Interviewer: The target is a DUF3592 domain-containing protein from Acidobacteriota: MMSFLDFFRRKKVEDEAARRSRLLLTGRIAEGSVLDITCDDSGTPTHIFFTYSIHDVDYEASQTLTQEQRGRQQTYAPGANITVRYDPHRPGNSVVV

The starting minibinder is: MKFTKEELELYESLSRRMPGRAERQLDKYRAGKQPEKASFEDPEDNELWELVDEMIEKAVKKEQ

Designer: None of these binders has been made or assayed; all structures and outcomes are predictions.

Interviewer: The first trial changes binder glutamate 36 to isoleucine and glutamate 41 to asparagine. Glu36 lies against target Asp58, Tyr59 and Glu60, and Glu41 against target Ser62, Gln63 and Thr64. What happens?

Designer: The variant ranks about level, so the start remains the parent, the design that mutations build on. Ile36 keeps the same neighbours, and Asn41 hydrogen-bonds to target Ser62 and Thr64.

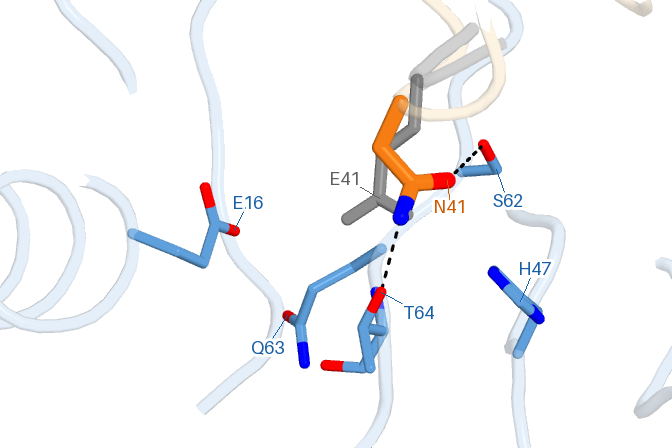
Glutamate 41 to asparagine, with the old side chain gray, the new one orange, and target residues including Ser62 and Thr64 blue. Only one of the repeated predictions is pictured each time, with dashes for its possible hydrogen bonds; the description keeps to bonds found in a majority of the models.

Interviewer: What about glutamate 41 to asparagine with lysine 2 to glutamate? Lys2 has no lasting target contact.

Designer: That ranks far worse, with no reliable binding arrangement predicted. The contacts don't explain why.

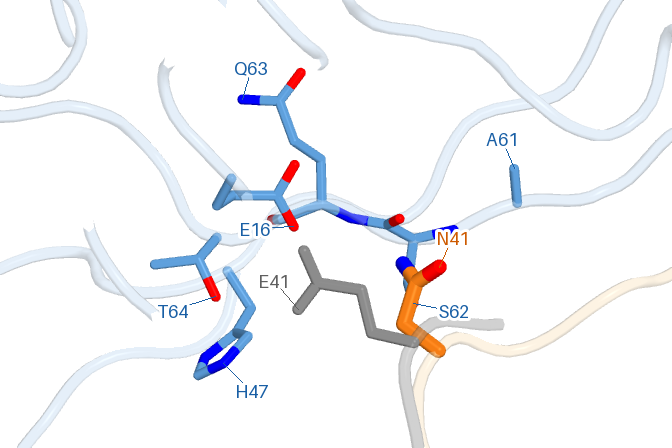
Glutamate 41 to asparagine, overlaid on the parent's pose near target Ser62, Gln63 and Thr64.

Interviewer: Next come arginine 21 to aspartate and phenylalanine 40 to leucine. Arg21 forms salt bridges with target Asp36 and Glu60; Phe40 rests on target Phe49, Glu60, Ala61 and Ser62.

Designer: The pair is far inferior by the score, and the binder's placement becomes uncertain. Charge repulsion, the lost aromatic ring or both could be responsible.

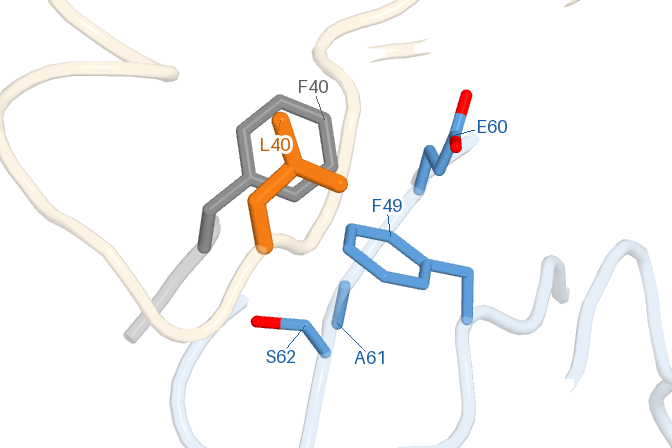
Phenylalanine 40 to leucine, overlaid on the parent's pose near target Phe49 and Ala61.

Interviewer: And methionine 18 to histidine with glutamate 36 to isoleucine? Met18 only grazes target Phe49, while Glu36 sits near the like charge of target Asp58.

Designer: This ranks far better and becomes the parent. His18 still grazes Phe49, Ile36 keeps the loop's packing, and binder Lys28 now leans against Asp58. Removing an acid beside an acid plausibly helps, though neither mutation is isolated here.

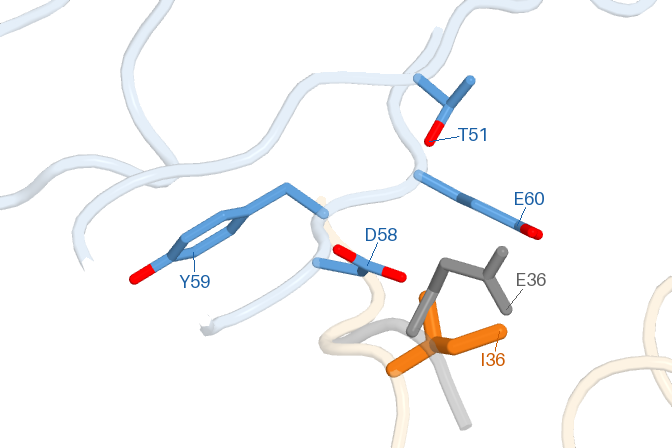
Glutamate 36 to isoleucine, beside target Asp58, Tyr59 and Glu60.

Interviewer: Take lysine 37 to leucine with phenylalanine 40 to tyrosine. Lys37, in the binder's strand, touches target Val57 and Tyr59; Phe40 touches target Phe49, Glu60 and Ala61.

Designer: The ranking is essentially unchanged, and the parent stays. Both replacements keep those contacts, suggesting that lysine's charge is dispensable and the ring has room for a hydroxyl.

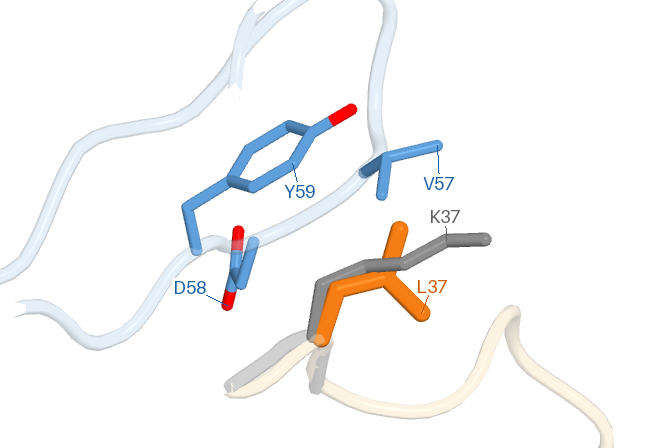
Lysine 37 to leucine, beside target Val57 and Tyr59.

Interviewer: How about isoleucine 36 to alanine, where the loop meets target Asp58, Tyr59 and Glu60?

Designer: It is inferior by the score. Alanine reaches the same residues but probably covers them less fully, and binder Lys28 loses its packing against Asp58.

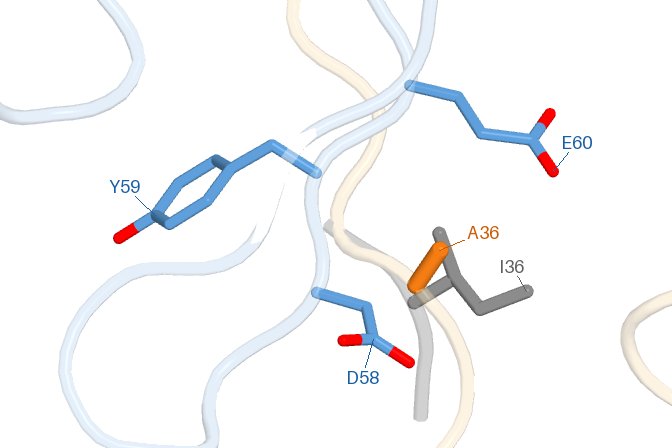
Isoleucine 36 to alanine, beside target Asp58, Tyr59 and Glu60.

Interviewer: In the binder's second helix, Arg21 pairs with target Glu60. What does arginine 21 to methionine do?

Designer: It is superior by the score and is carried forward. Met21 lies against Glu60, binder His18 and Gln34 settle onto target Phe49 and Val57 respectively, and binder Ser39 gains a backbone hydrogen bond with target Ser62. The closer fit seems to outweigh the lost salt bridge.

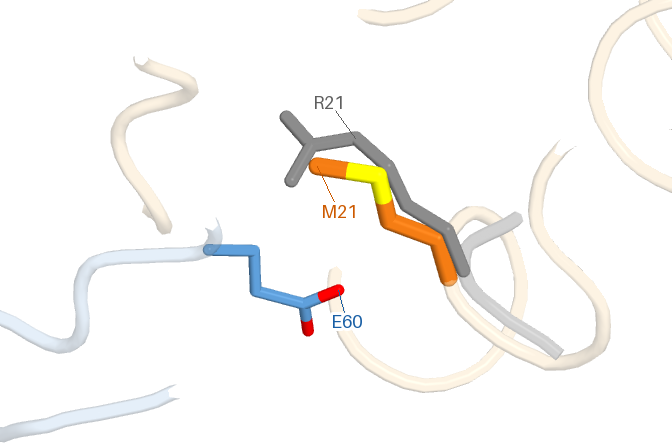
Arginine 21 to methionine, beside target Glu60.

Interviewer: In this parent, Ile36 touches target Asp58 and Glu60. What about isoleucine 36 to arginine?

Designer: It ranks worse, despite salt bridges to both acids and a hydrogen bond to target Thr51. Those bonds may not repay the cost of stripping water from the charges, and binder Lys28 again loses its packing against Asp58.

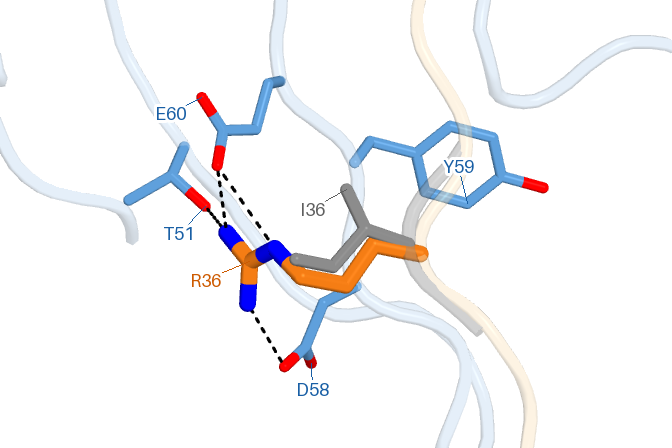
Isoleucine 36 to arginine, beside target Thr51, Asp58 and Glu60.

Interviewer: Binder Glu41 hydrogen-bonds to target Ser62 and Thr64 but sits near another acid, target Glu16. How does glutamate 41 to lysine fare?

Designer: It ranks far worse, with no dependable pose. A long, positive side chain may suit the hydrogen-bonding site around Thr64 poorly, whatever repulsion it relieves.

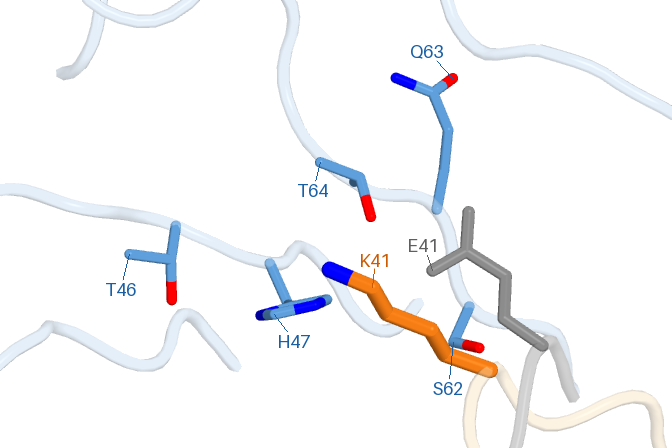
Glutamate 41 to lysine, overlaid on the parent's pose near target His47, Ser62 and Thr64.

Interviewer: And isoleucine 36 to valine, against target Asp58 and Glu60?

Designer: It roughly ties, so isoleucine stays. Valine keeps both contacts. Given alanine and arginine, this position seems to prefer a medium-sized, branched, nonpolar side chain.

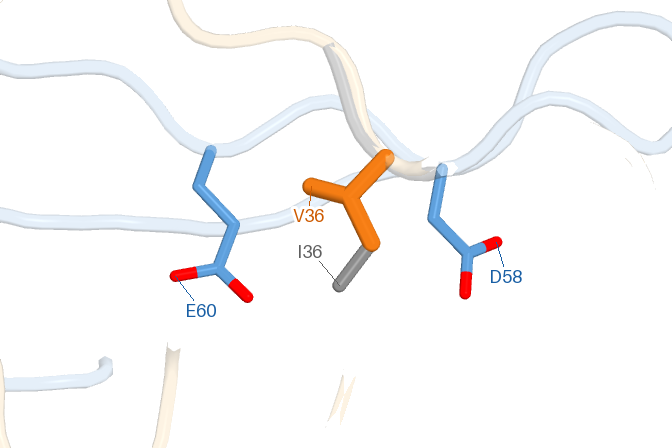
Isoleucine 36 to valine, beside target Asp58 and Glu60.

Interviewer: The backbone of binder Lys37 hydrogen-bonds to those of target Asp58 and Glu60. What follows from lysine 37 to proline?

Designer: The variant is far inferior by the score and cannot be placed with confidence. Proline lacks an amide hydrogen and constrains the backbone, so it probably disrupts the pairing of the two strands.

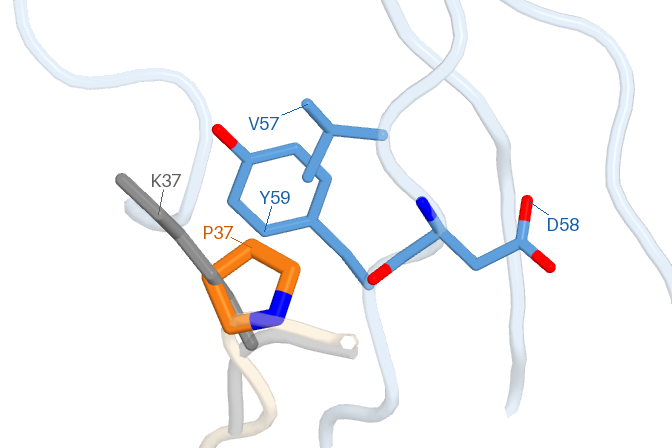
Lysine 37 to proline, overlaid on the parent's pose near target Val57, Asp58 and Tyr59.

Interviewer: What about glutamate 41 to serine, where the loop runs along target Ser62, Gln63 and Thr64?

Designer: It ranks about the same, and the parent is kept. Serine hydrogen-bonds to Ser62 but gives up Gln63 and Thr64. Shedding the negative charge near target Glu16 may compensate.

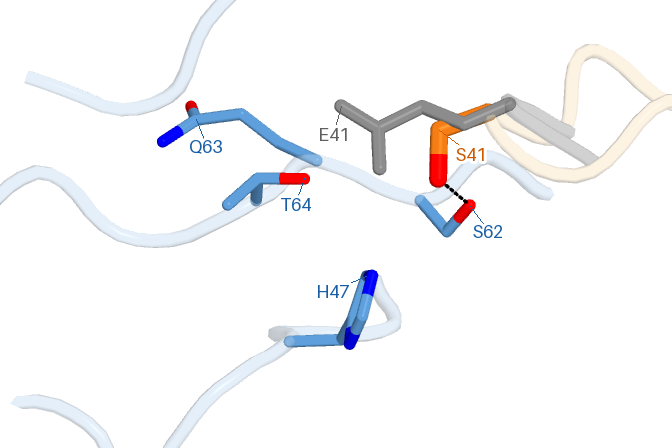
Glutamate 41 to serine, beside target Ser62, Gln63 and Thr64.

Interviewer: Now serine 39 to asparagine with phenylalanine 40 to arginine. Ser39 bonds to the backbone of target Glu60, Ser62 and Gly92; Phe40 covers target Phe49, Glu60 and Ala61.

Designer: Together they rank far worse. Asn39 keeps serine's contacts, while Arg40 touches Phe49 and forms a salt bridge with Glu60 but leaves Ala61. Lost aromatic packing is a plausible cause, though asparagine may contribute.

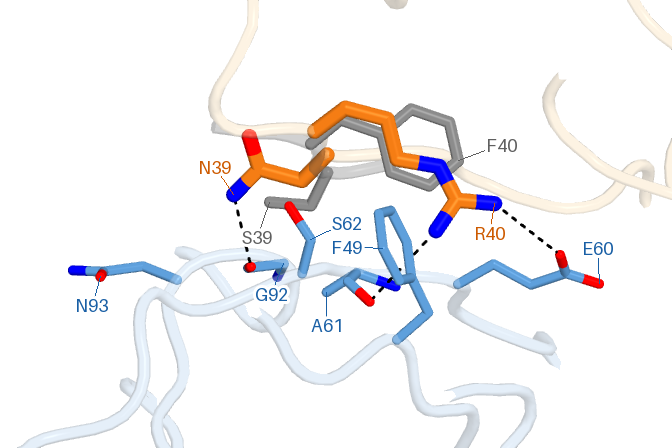
Serine 39 to asparagine and phenylalanine 40 to arginine, beside target Phe49, Glu60 and Gly92.

Interviewer: And lysine 37 to glutamine, over target Val57 and Tyr59?

Designer: The ranking hardly moves, so lysine stays. Glutamine preserves the packing and backbone bonds, which appear to matter more here than charge.

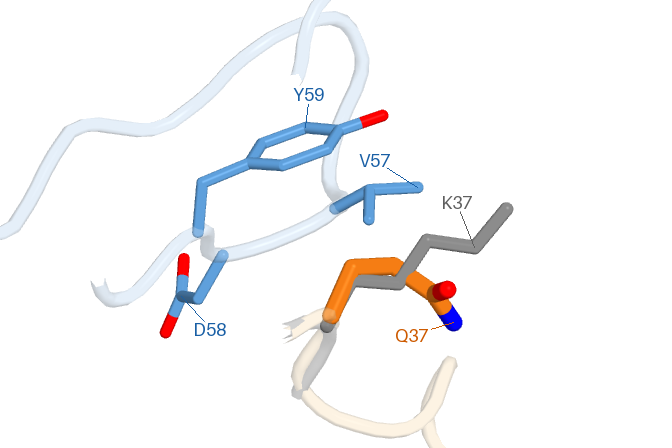
Lysine 37 to glutamine, beside target Val57 and Tyr59.

Interviewer: At that same site, consider lysine 37 to tyrosine, along with alanine 38 to methionine. Ala38 just brushes target Glu60.

Designer: By the score, that is far inferior. Tyr37 keeps lysine's contacts and Met38 presses against Glu60, but binder Phe40 loses target Glu60 and Ala61. Added bulk from either mutation may displace the ring.

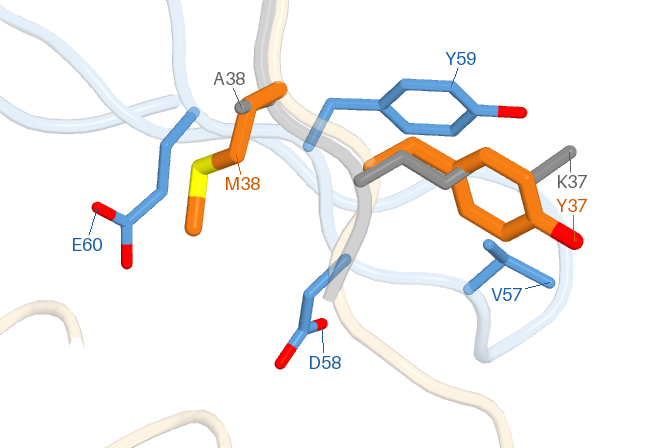
Lysine 37 to tyrosine and alanine 38 to methionine, beside target Val57, Tyr59 and Glu60.

Interviewer: What of histidine 18 to glutamate with serine 39 to phenylalanine? His18 rests on target Phe49, and Ser39 hydrogen-bonds to target Gly92.

Designer: This ranks far worse. Glu18 loses Phe49 and brings negative charge near target Glu60. Phe39 keeps the strand pairing and touches target Tyr59 and Gly92, but loses the Gly92 hydrogen bond. Either change could be costly.

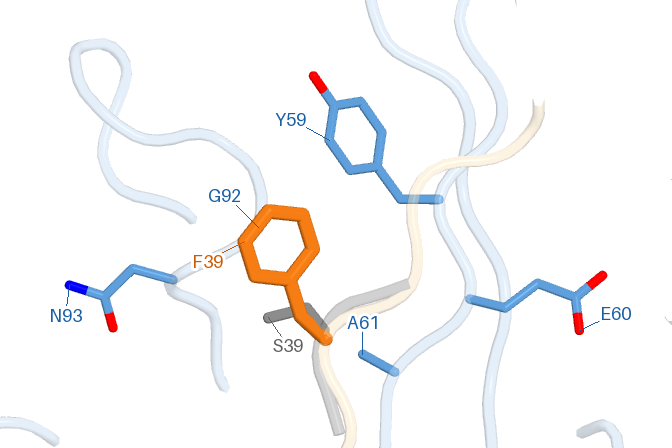
Serine 39 to phenylalanine, beside target Tyr59 and Gly92.

Interviewer: How does glutamate 41 to asparagine do alone, along target Ser62, Gln63 and Thr64?

Designer: It is inferior by the score. Asn41 hydrogen-bonds to target His47 and Ser62 and loses Thr64. Serine loses Thr64 without penalty, so that loss alone doesn't explain the result.

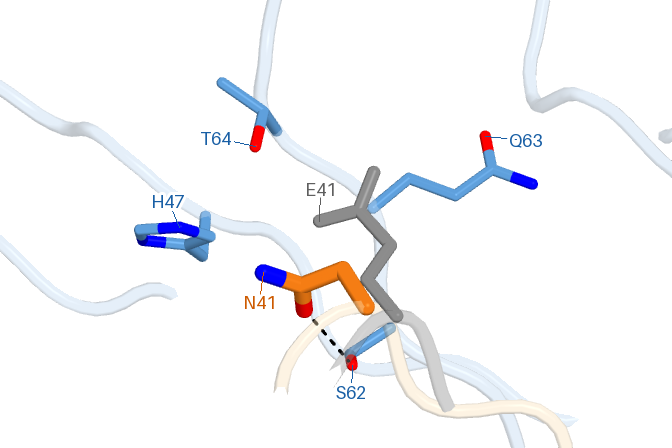
Glutamate 41 to asparagine, beside target His47, Ser62 and Thr64.

Interviewer: And serine 39 to glutamate with phenylalanine 40 to asparagine, whose contacts include target Gly92 and Phe49 respectively?

Designer: The pair ranks far worse, leaving the binder's position unresolved. Glutamate may fit poorly beside Gly92, and asparagine probably cannot replace the ring's broad surface.

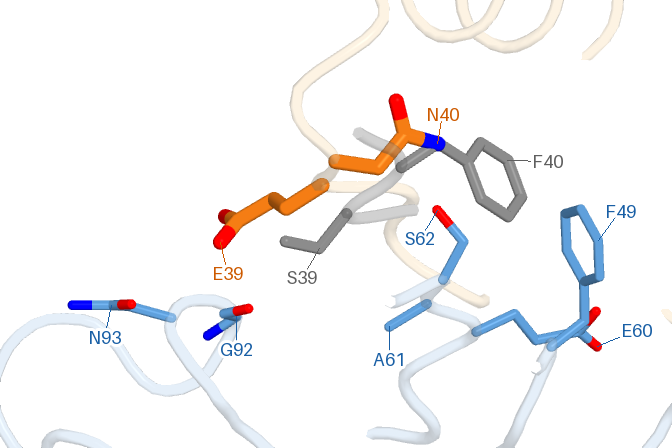
Serine 39 to glutamate and phenylalanine 40 to asparagine, overlaid on the parent's pose near target Phe49, Glu60 and Gly92.

Interviewer: Which design ranks best overall?

Designer: The one combining methionine 18 to histidine, arginine 21 to methionine and glutamate 36 to isoleucine. It ranks far better than the start, with a confidently predicted interface. Its sequence is: MKFTKEELELYESLSRRHPGMAERQLDKYRAGKQPIKASFEDPEDNELWELVDEMIEKAVKKEQ

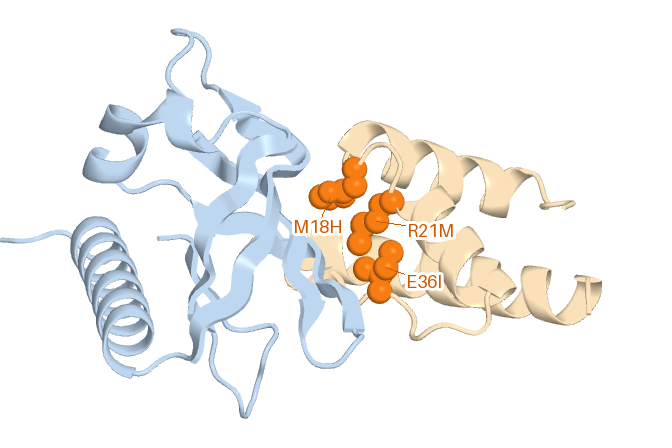
The final complex, with the target pale blue, the binder pale orange and side chains that differ from the start as orange spheres.

Interviewer: So what does this target want from a binder?

Designer: The predictions favor a binder strand whose positions 37 and 39 pair with the backbone of target Asp58, Glu60 and Ser62. Position 37 accepts lysine, glutamine or leucine, but not proline. They also favor isoleucine or valine at 36, methionine over arginine at 21, and glutamate or serine at 41 rather than asparagine or especially lysine.

Paired mutations suggest, less firmly, keeping binder Ala38 small, Ser39 bonded to target Gly92, and His18 and an aromatic residue at 40 against target Phe49. Binder Arg24 and Lys28 form salt bridges with target Glu60 and Asp58, though neither is varied. Around those acids, the predictions favor snug, uncharged packing over further salt bridges, and argue against adding negative charge or crowding the strand.